The target is a type 11 methyltransferase from Pseudomonadota, or possibly one domain of it.

Target sequence: MFSATLLGRHEAVYLYCPACDHLYVDAPTWLDEAYSEAIAAEDTDIAARNVFMALRIAAIGYFVLGDRGQGKYTDVAGGYGLLTRLLRDFGFDCYWSDPYAQNLFARGFESHPGQGPHLAVSAIEALEHTTQPLDFIRESLAAHPSDVFIFSTAVFPDNRPPRPEQWSYYAFDTGQHIAFFSRQGLERLARRLGMHYQVSGRLHLFSKRRLPNWRLWLAGHPLLIVPLALFAAWRLGSRRGRDQRMLRRRAEAPRAG

Starting nanobody, numbered sequentially along the chain: EVQLVESGGGLVQPGGSLTLSCAASGFTFSDYEMAWYRQAPGKKRELVAGISSTGRAYYMDSVKGRFTISRDNAKNSVYLQMNSLRAEDTAVYYCARVLMYSPVTGLGWGSWGQGTLVTVSS

Structure prediction before any mutation:
């Protein structure tokens, strides 16, 4: 447990759950300020972050999960939809879900009930914003049934909470991160879900069936991610043109009425 | 299964008061942050007030000093006392069990009730 000043003026108390092995913020009263337009404008990493995550998921989807064009994916907490659009550009049948963000980049590809089983569901940089990470994952998988849950969040470097000055992922200058995890804590979370925990580079995977570790290692290797993703995109064929034609046909359909 | 049932909405004159109630079931109520949101016609849903599992309350600026959120863990209920009501408070009010905050908007995500309508009109 420690205290820190967020946004230069809010005192925040960070609490540790020894049973869950995670650190969290109690009562984040500053969140309206944390998500202001001024702070949103300072996130210059948003485009690069989504491009690199798309490359990583493409390598995993094709090389580890065996997607050959029939896999379905949903990105939950998908924000503006950039990751979904990028994955579709690489040939993956990916859909977007976010109950409160505006879909800017994946319009027409919102997830829907009865969409069918997913090869994977992703939640990228989402867990650090949860108050109840277990229930978030359970509800995501209930809404989008899948054997694989792919997510990103930084973990403690030494499997214990770093001192406040030693870890930039606390993000005291934005106040947006309210939950923090150890690798051991993620292993416990996977066990409570009845799933295996594995890692591929910067991505964490919970899966109902153990995935081949050597493929995960290759798909997460810094020198291989881009070649594998580009190979996957070549094999699957971009959905950009197909998506545009489909959206044009929907726009030309007579209104129901 | 998670159920949240709001009640207490109605028609009230400007300057009046209402108390909204939310009855929760299907989960261990004392473990969760609870919140009230509202949605006026043609507007997006916005946070009104929230209360942590330990009882710490927070409010949007426009309702501070007028609204009070509280919880009763023995009754699995959360309440919103609304005083000095204004016409701009007219909305459907939703009770929510919070699981995360959107990394884009900061709005809480989780289970929602069906809502209760509050109309402030002379």
């Amino acid at each position: 447990m420690f205290s820190a000043t967020l946004l230069g003026r809010h005192e925040a108390v960070y609490l540790y759950c020894p049973a869950c092995d995670h650190l969290y913020v109690d009562a984040p009263t500053w969140l309206d300020e944390a998500y202001s337009e001024a702070i949103a404008a300072e996130d210059t990493d948003i485009a690069a972050r989504n491009v690199f995550m798309a490359l990583r998921i493409a390598a995993i989807g094709y090389f580890v999960l065996g997607d050959r064009g029939q896999g379905k994916y949903t990105d939950v907490a998908g924000g503006y939809g950039l990751l979904t659009r990028l994955l579709r550009d690489f040939g993956f049948d990916c859909y977007w879900s976010d109950p409160y963000a505006q879909n800017l980049f994946a319009r027409g590809f919102e997830s829907h009930p009865g969409q069918g089983p997913h090869l994977a569901v992703s939640a990228i940089e989402a867990l650090e914003h949860t108050t109840q990470p277990l229930d978030f994952i359970r509800e995501s998988l209930a809404a989008h049934p899948s054997d694989v849950f792919i997510f990103s969040t930084a973990v403690f470097p030494d499997n214990r909470p770093p001192r406040p000055e030693q870890w930039s992922y606390y993000a005291f200058d934005t106040g947006q991160h309210i939950a923090f995890f150890s690798r051991q804590g993620l292993e416990r979370l996977a066990r409570r879900l009845g799933m295996h925990y594995q890692v591929s580079g910067r991505l964490h995977l919970f899966s109902k069936r153990r995935l081949p570790n050597w493929r995960l290692w290759l798909a997460g290797h810094p020198l291989l991610i881009v070649p594998l993703a580009l190979f996957a995109a070549w094999r699957l064929g971009s959905r950009r043109g197909r998506d545009q034609r489909m959206l044009r046909r929907r726009a030309e359909a007579p209104r129901a009425g | 299964e998670v159920q949240l049932v709001e009640s207490g909405g109605g028609l009230v004159q400007p300057g009046g008061s209402l108390t909204l109630s939310c009855a929760a079931s299907g989960f261990t109520f004392s473990d969760y942050e609870m919140a009230w949101y509202r949605q006026a016609p043609g507007k997006k849903r916005e946070l009104v007030a929230g209360i942590s599992s330990t009882g710490r309350a927070y409010y949007m600026d426009s309702v501070k000093g007028r609204f009070t959120i509280s919880r009763d863990n023995a009754k699995n209920s959360v309440y919103l006392q609304m005083n000095s009501l204004r016409a701009e408070d007219t909305a459907v009010y939703y009770c929510a069990r919070v699981l995360m905050y959107s990394p884009v908007t900061g709005l809480g995500w989780g289970s929602w009730g069906q809502g209760t309508l509050v109309t402030v009109s002379s």

Every structure and outcome here is a computed prediction, and none has been measured in an experiment.

## Step 1: Two phenylalanines

The binder's S52 rests against target A27, while its Y101 contacts target P28, L31, T131 and I178 and pairs backbones with H129. What does S52F + Y101F do?

It is expected to reduce affinity sharply, leaving no reliable pose. Added bulk at 52 or the missing hydroxyl at 101 could be responsible.

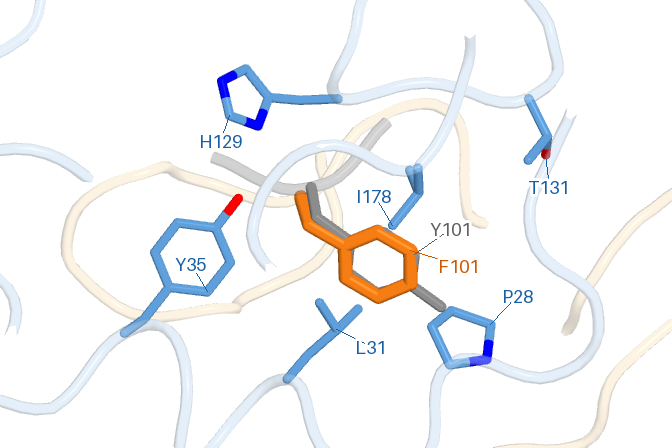
Y101F is shown near target P28, L31, H129 and I178, with the old side chain gray, the new one orange and target residues blue. The close-ups each come from a single predicted structure, whose polar contacts are dashed; only those that persist from model to model count as bonds in the text.

## Step 2: Two leucines

Binder M100 lies against target A77, H129, T130 and F136. What if it changes along with the serine beside target A27, in S52L + M100L?

The variant is far less likely to bind, by the model, and cannot be placed confidently. Branched leucine may fit poorly at either site.

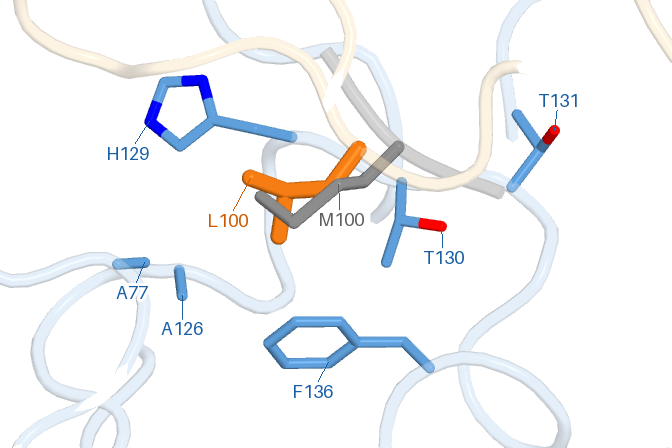
M100L is shown with target A77, H129, T130 and F136.

## Step 3: Positions 105 and 108

In the binder's CDR3 loop, T105 grazes target Y35, Y100 and A101, and the G108 backbone hydrogen-bonds to target Y100. How does T105S + G108V fare?

It is predicted to bind better and becomes the working design. S105 now packs against target Y100, and V108 keeps the backbone bond. Binder Y58 adds contacts with target A27 and P28, and binder W109 with target D98. Valine may steady the loop, or serine may let it settle closer.

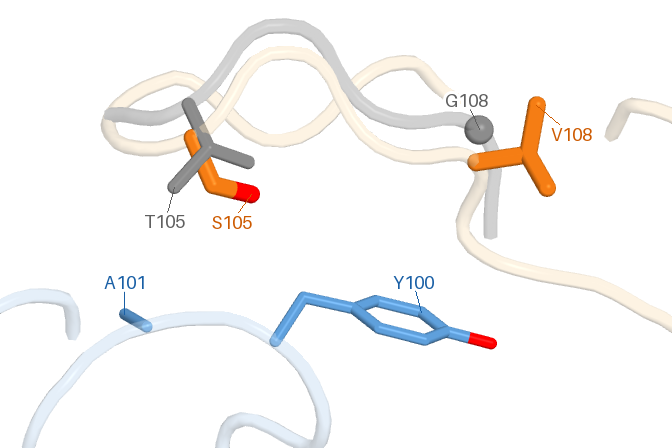
T105S + G108V is shown beside target Y100 and A101.

## Step 4: Proline 103

Binder P103 leans on target H129. What follows from the larger ring of P103Y?

The mutation is expected to reduce affinity, although the tyrosine keeps target H129, reaches Y35 and hydrogen-bonds to D43. Proline's restraint on the loop may be worth more than those contacts.

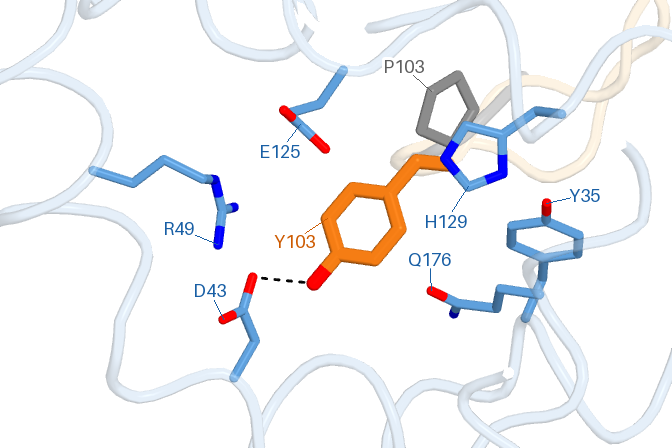
P103Y is shown with target Y35, D43 and H129.

## Step 5: Positions 100 and 102

Binder M100 now touches target A126, H129, T130 and F136, while binder S102 brushes target Y35 and D98. What about M100L + S102Y?

Predicted binding is much worse, with no dependable pose. Leucine is again a suspect, but tyrosine could equally crowd a space suited to serine.

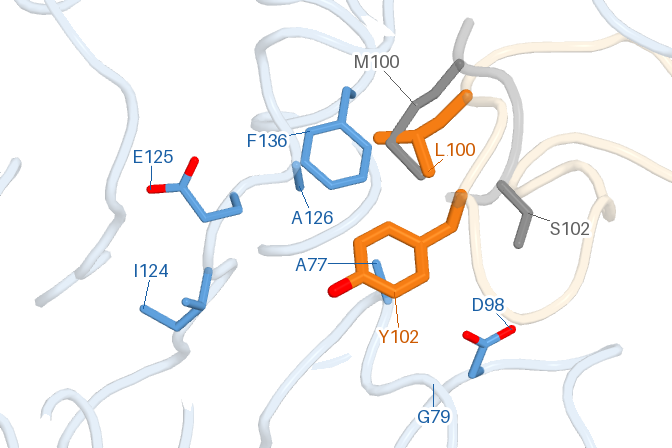
M100L + S102Y is shown near target A77, D98, A126 and F136.

## Step 6: Positions 58 and 105

Binder Y58 covers target A27, P28 and T29, and binder S105 meets target Y100. Does Y58N + S105M help or hurt?

The model finds this pair far less likely to bind and offers no trustworthy placement. Methionine may be too long for 105, or asparagine's polar amide may lack a partner.

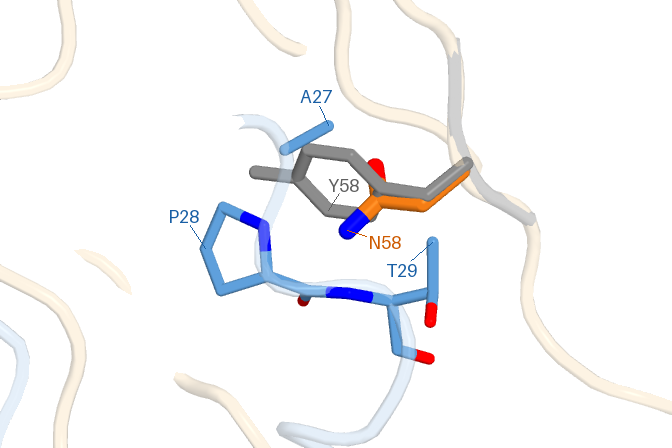
Y58N, laid onto the earlier design's pose, is shown with target A27, P28 and T29.

## Step 7: Neighbors in CDR2

Binder A57 has no steady target contact, unlike its neighbor Y58 over target A27 to T29. What comes of A57T + Y58G?

The pair is expected to enhance affinity and joins the working design. T57 and G58 only skim the target, but binder E33 gains a hydrogen bond to the target's A27 backbone, and binder L47 and S52 meet target T29 and D26, respectively. Removing the ring may let the surrounding surface approach, though threonine could contribute too.

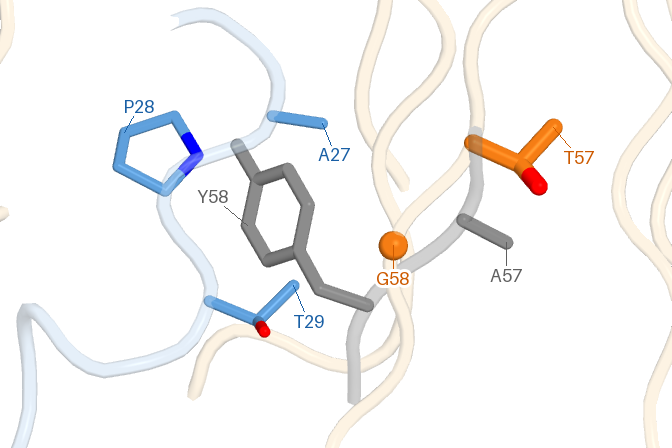
A57T + Y58G is shown beside target A27, P28 and T29.

## Step 8: Two glycines

Binder G58 skims target A27 and T29, and the binder's G110 backbone hydrogen-bonds to target Y100. What happens with G58L + G110D?

The design is predicted to bind much worse. L58 contacts target T29, but D110 loses the backbone bond, the pose shifts, and binder E33 and Y59 lose their bonds to target A27 and T29. Either glycine may provide room or flexibility that the earlier pose needs.

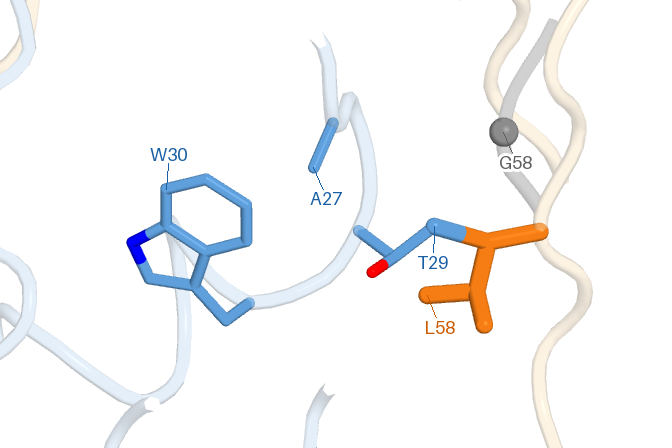
G58L is shown with target A27, T29 and W30.

## Step 9: Proline 103 again

Binder P103 now rests on both target Y35 and H129. How does P103Y do in this setting?

Again the variant is less likely to bind, by the model. Tyrosine keeps both contacts, touches target A77 and hydrogen-bonds to its backbone. Contacts alone do not explain the decline, which may reflect loop shape.

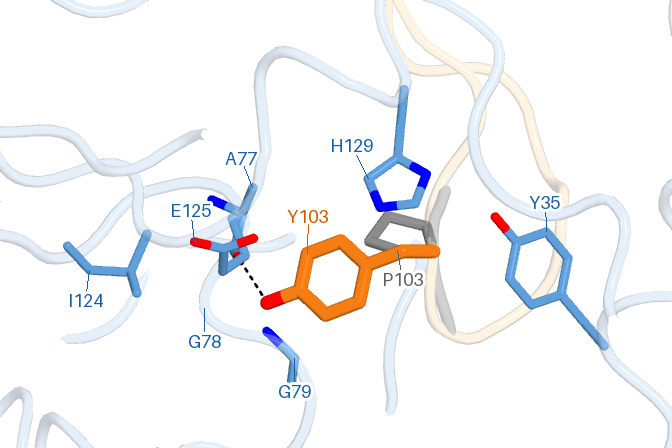
P103Y is shown with target Y35, A77 and H129.

## Step 10: Isoleucine at 33

Binder E33, in CDR1, touches target D26 and bonds to the A27 backbone. With two acids so close, what does E33I do?

It is expected to reduce affinity. Isoleucine contacts target P28 and T131 but cannot make the glutamate's hydrogen bond, and binder Y59 loses its bond to target T29. Those polar links plausibly outweigh any relief from charge repulsion.

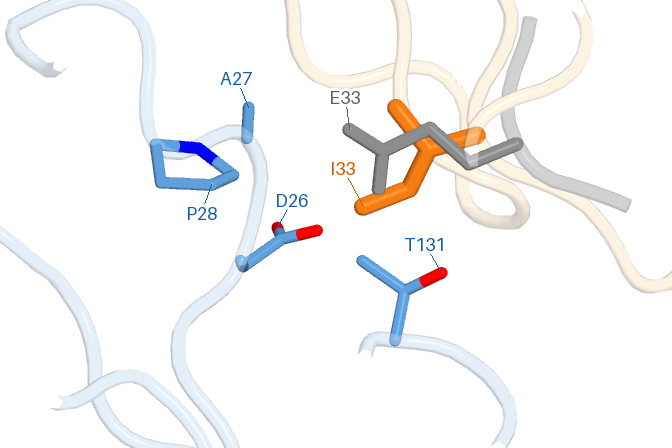
E33I is shown among target D26, A27, P28 and T131.

## Step 11: Positions 59 and 99

The binder's Y59 backbone bonds to target T29. Its L99 pairs backbones with target T131 and Q132 and lies against Q132, D135 and E139. Where does Y59V + L99N lead?

Predicted affinity drops steeply. V59 hardly reaches target T29, and N99 retains only the backbone bonds to target T131. Backbone bonds may thus depend on the side chains that position them, though either mutation could dominate.

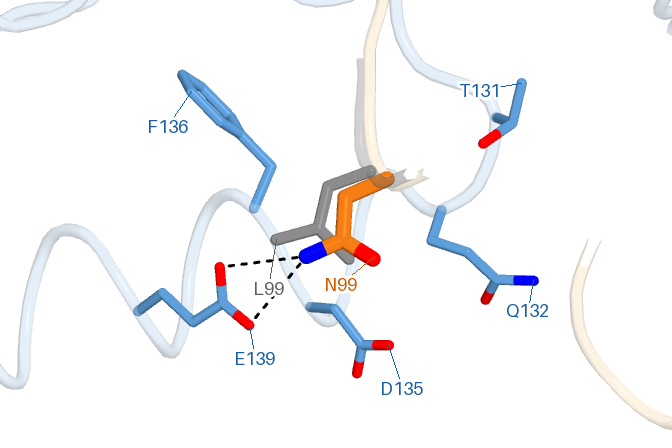
L99N is shown with target T131, Q132, D135 and E139.

## Step 12: Proline at 101

Binder Y101 still sits among target P28, L31, T131 and I178, its backbone bonded to H129. What would Y101P change?

Binding becomes far less likely, by the model, and no convincing pose emerges. Proline lacks both the aromatic ring and a backbone NH, so it probably disrupts packing and backbone pairing together.

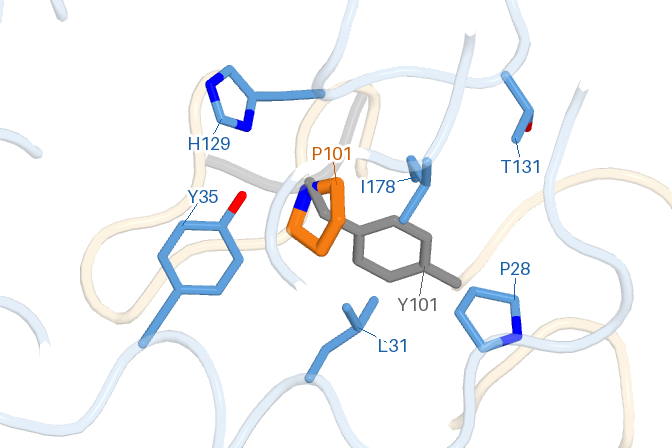
Y101P is shown with target P28, L31, H129, T131 and I178.

## Step 13: Lysine at 33

Binder E33 bonds to the target's A27 backbone beside acidic D26. What if E33K reverses its charge?

The variant is predicted to bind much worse. Lysine finds no steady target contact, and binder L47 and Y59 lose their packing and hydrogen bond with target T29. Hydrogen-bond geometry seems to matter more here than opposite charges.

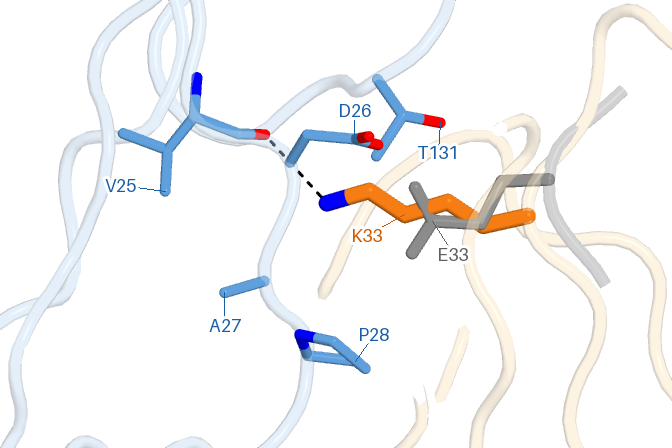
E33K is shown near target D26, A27 and P28.

## Step 14: Positions 106 and 108

Binder G106 and V108 now make only glancing contact with target Y35 and Y100, respectively. How does G106R + V108I turn out?

It is expected to reduce affinity. Arginine lies against target Y35 and bonds to its backbone, while I108 remains peripheral. Elsewhere, binder Y32 and L47 lose packing with target D135 and T29, so a local gain may come at the expense of the wider fit.

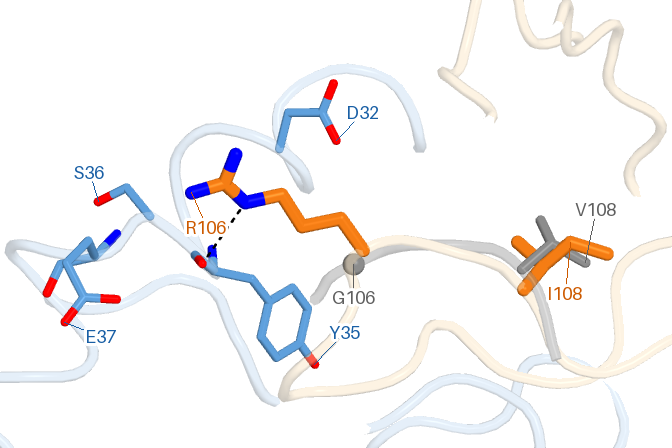
G106R + V108I is shown with target D32, Y35, S36 and E37.

## Step 15: Alanine at 100

Binder M100 contacts target A126, H129, T130 and F136. What happens when M100A shortens it to a methyl group?

The design is more likely to bind, by the model, and the mutation is kept. A100 touches only target T130. Binder S102 gains packing with target Y100, while binder V104 loses target Y80 and binder S105 loses a bond to the target's Y100 backbone. These contacts do not readily explain the gain; a smaller residue may ease crowding.

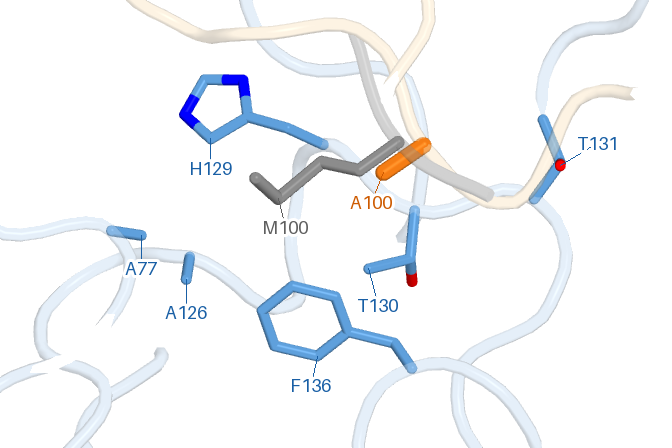
M100A is shown with target A126, H129, T130 and F136.

## Step 16: Positions 103 and 107

Binder P103 meets target Y35 and H129, and binder L107 rests on target Y100. What does P103Y + L107S bring?

Predicted binding is far worse. Y103 keeps target H129 but loses Y35, and although S107 still touches target Y100, binder S102 no longer packs there. Losing proline probably hurts as before, and small, polar serine may add to the cost.

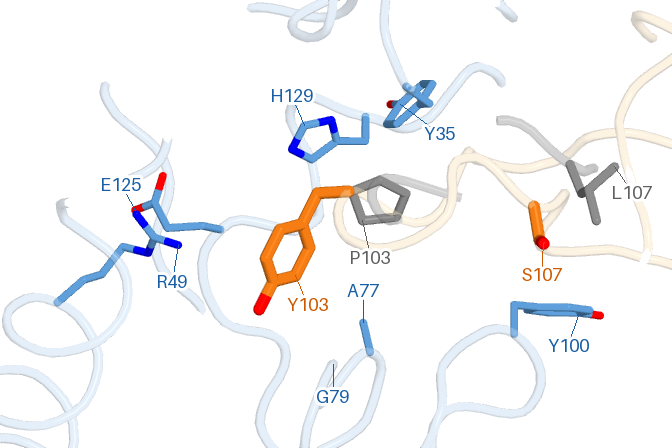
P103Y + L107S is shown near target Y35, Y100 and H129.

## What the target wants

The best design carries A57T + Y58G + M100A + T105S + G108V and is predicted to bind far better than the start, with a confidently modelled interface.

Final sequence: EVQLVESGGGLVQPGGSLTLSCAASGFTFSDYEMAWYRQAPGKKRELVAGISSTGRTGYMDSVKGRFTISRDNAKNSVYLQMNSLRAEDTAVYYCARVLAYSPVSGLVWGSWGQGTLVTVSS

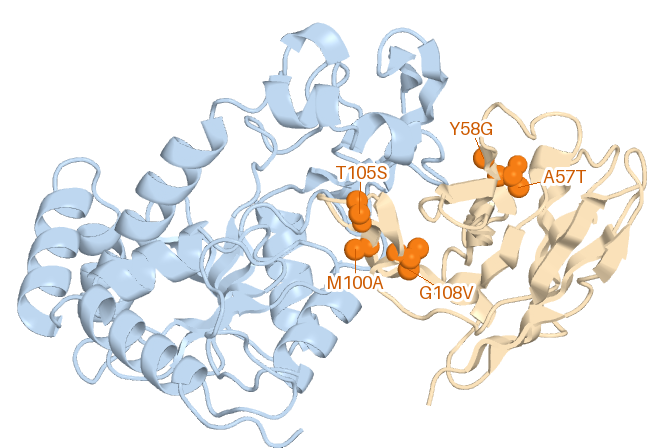
The final complex is shown with the target pale blue, the binder pale orange and side chains that differ from the start as orange spheres.

The predictions favor a binder whose CDR3 bonds to the backbone of target H129, T131 and Q132, with leucine at 99, aromatic tyrosine at 101 and rigid proline at 103. Binder S102, V104, L107, V108 and W112 gather around target Y100. Binder R97 forms a salt bridge with target E139, and binder Y32 and W109 contact target D135 and F136, respectively, though none of these three is varied.

The model also prefers a hydrogen-bonding glutamate at binder position 33 and small alanine at 100. Threonine 57 with glycine 58, and serine 105 with valine 108, are supported only as pairs. It disfavors isoleucine or lysine at 33, proline at 101 and tyrosine at 103, and it suggests caution with any bulky side chain that gains a local contact while disturbing the rest of the interface.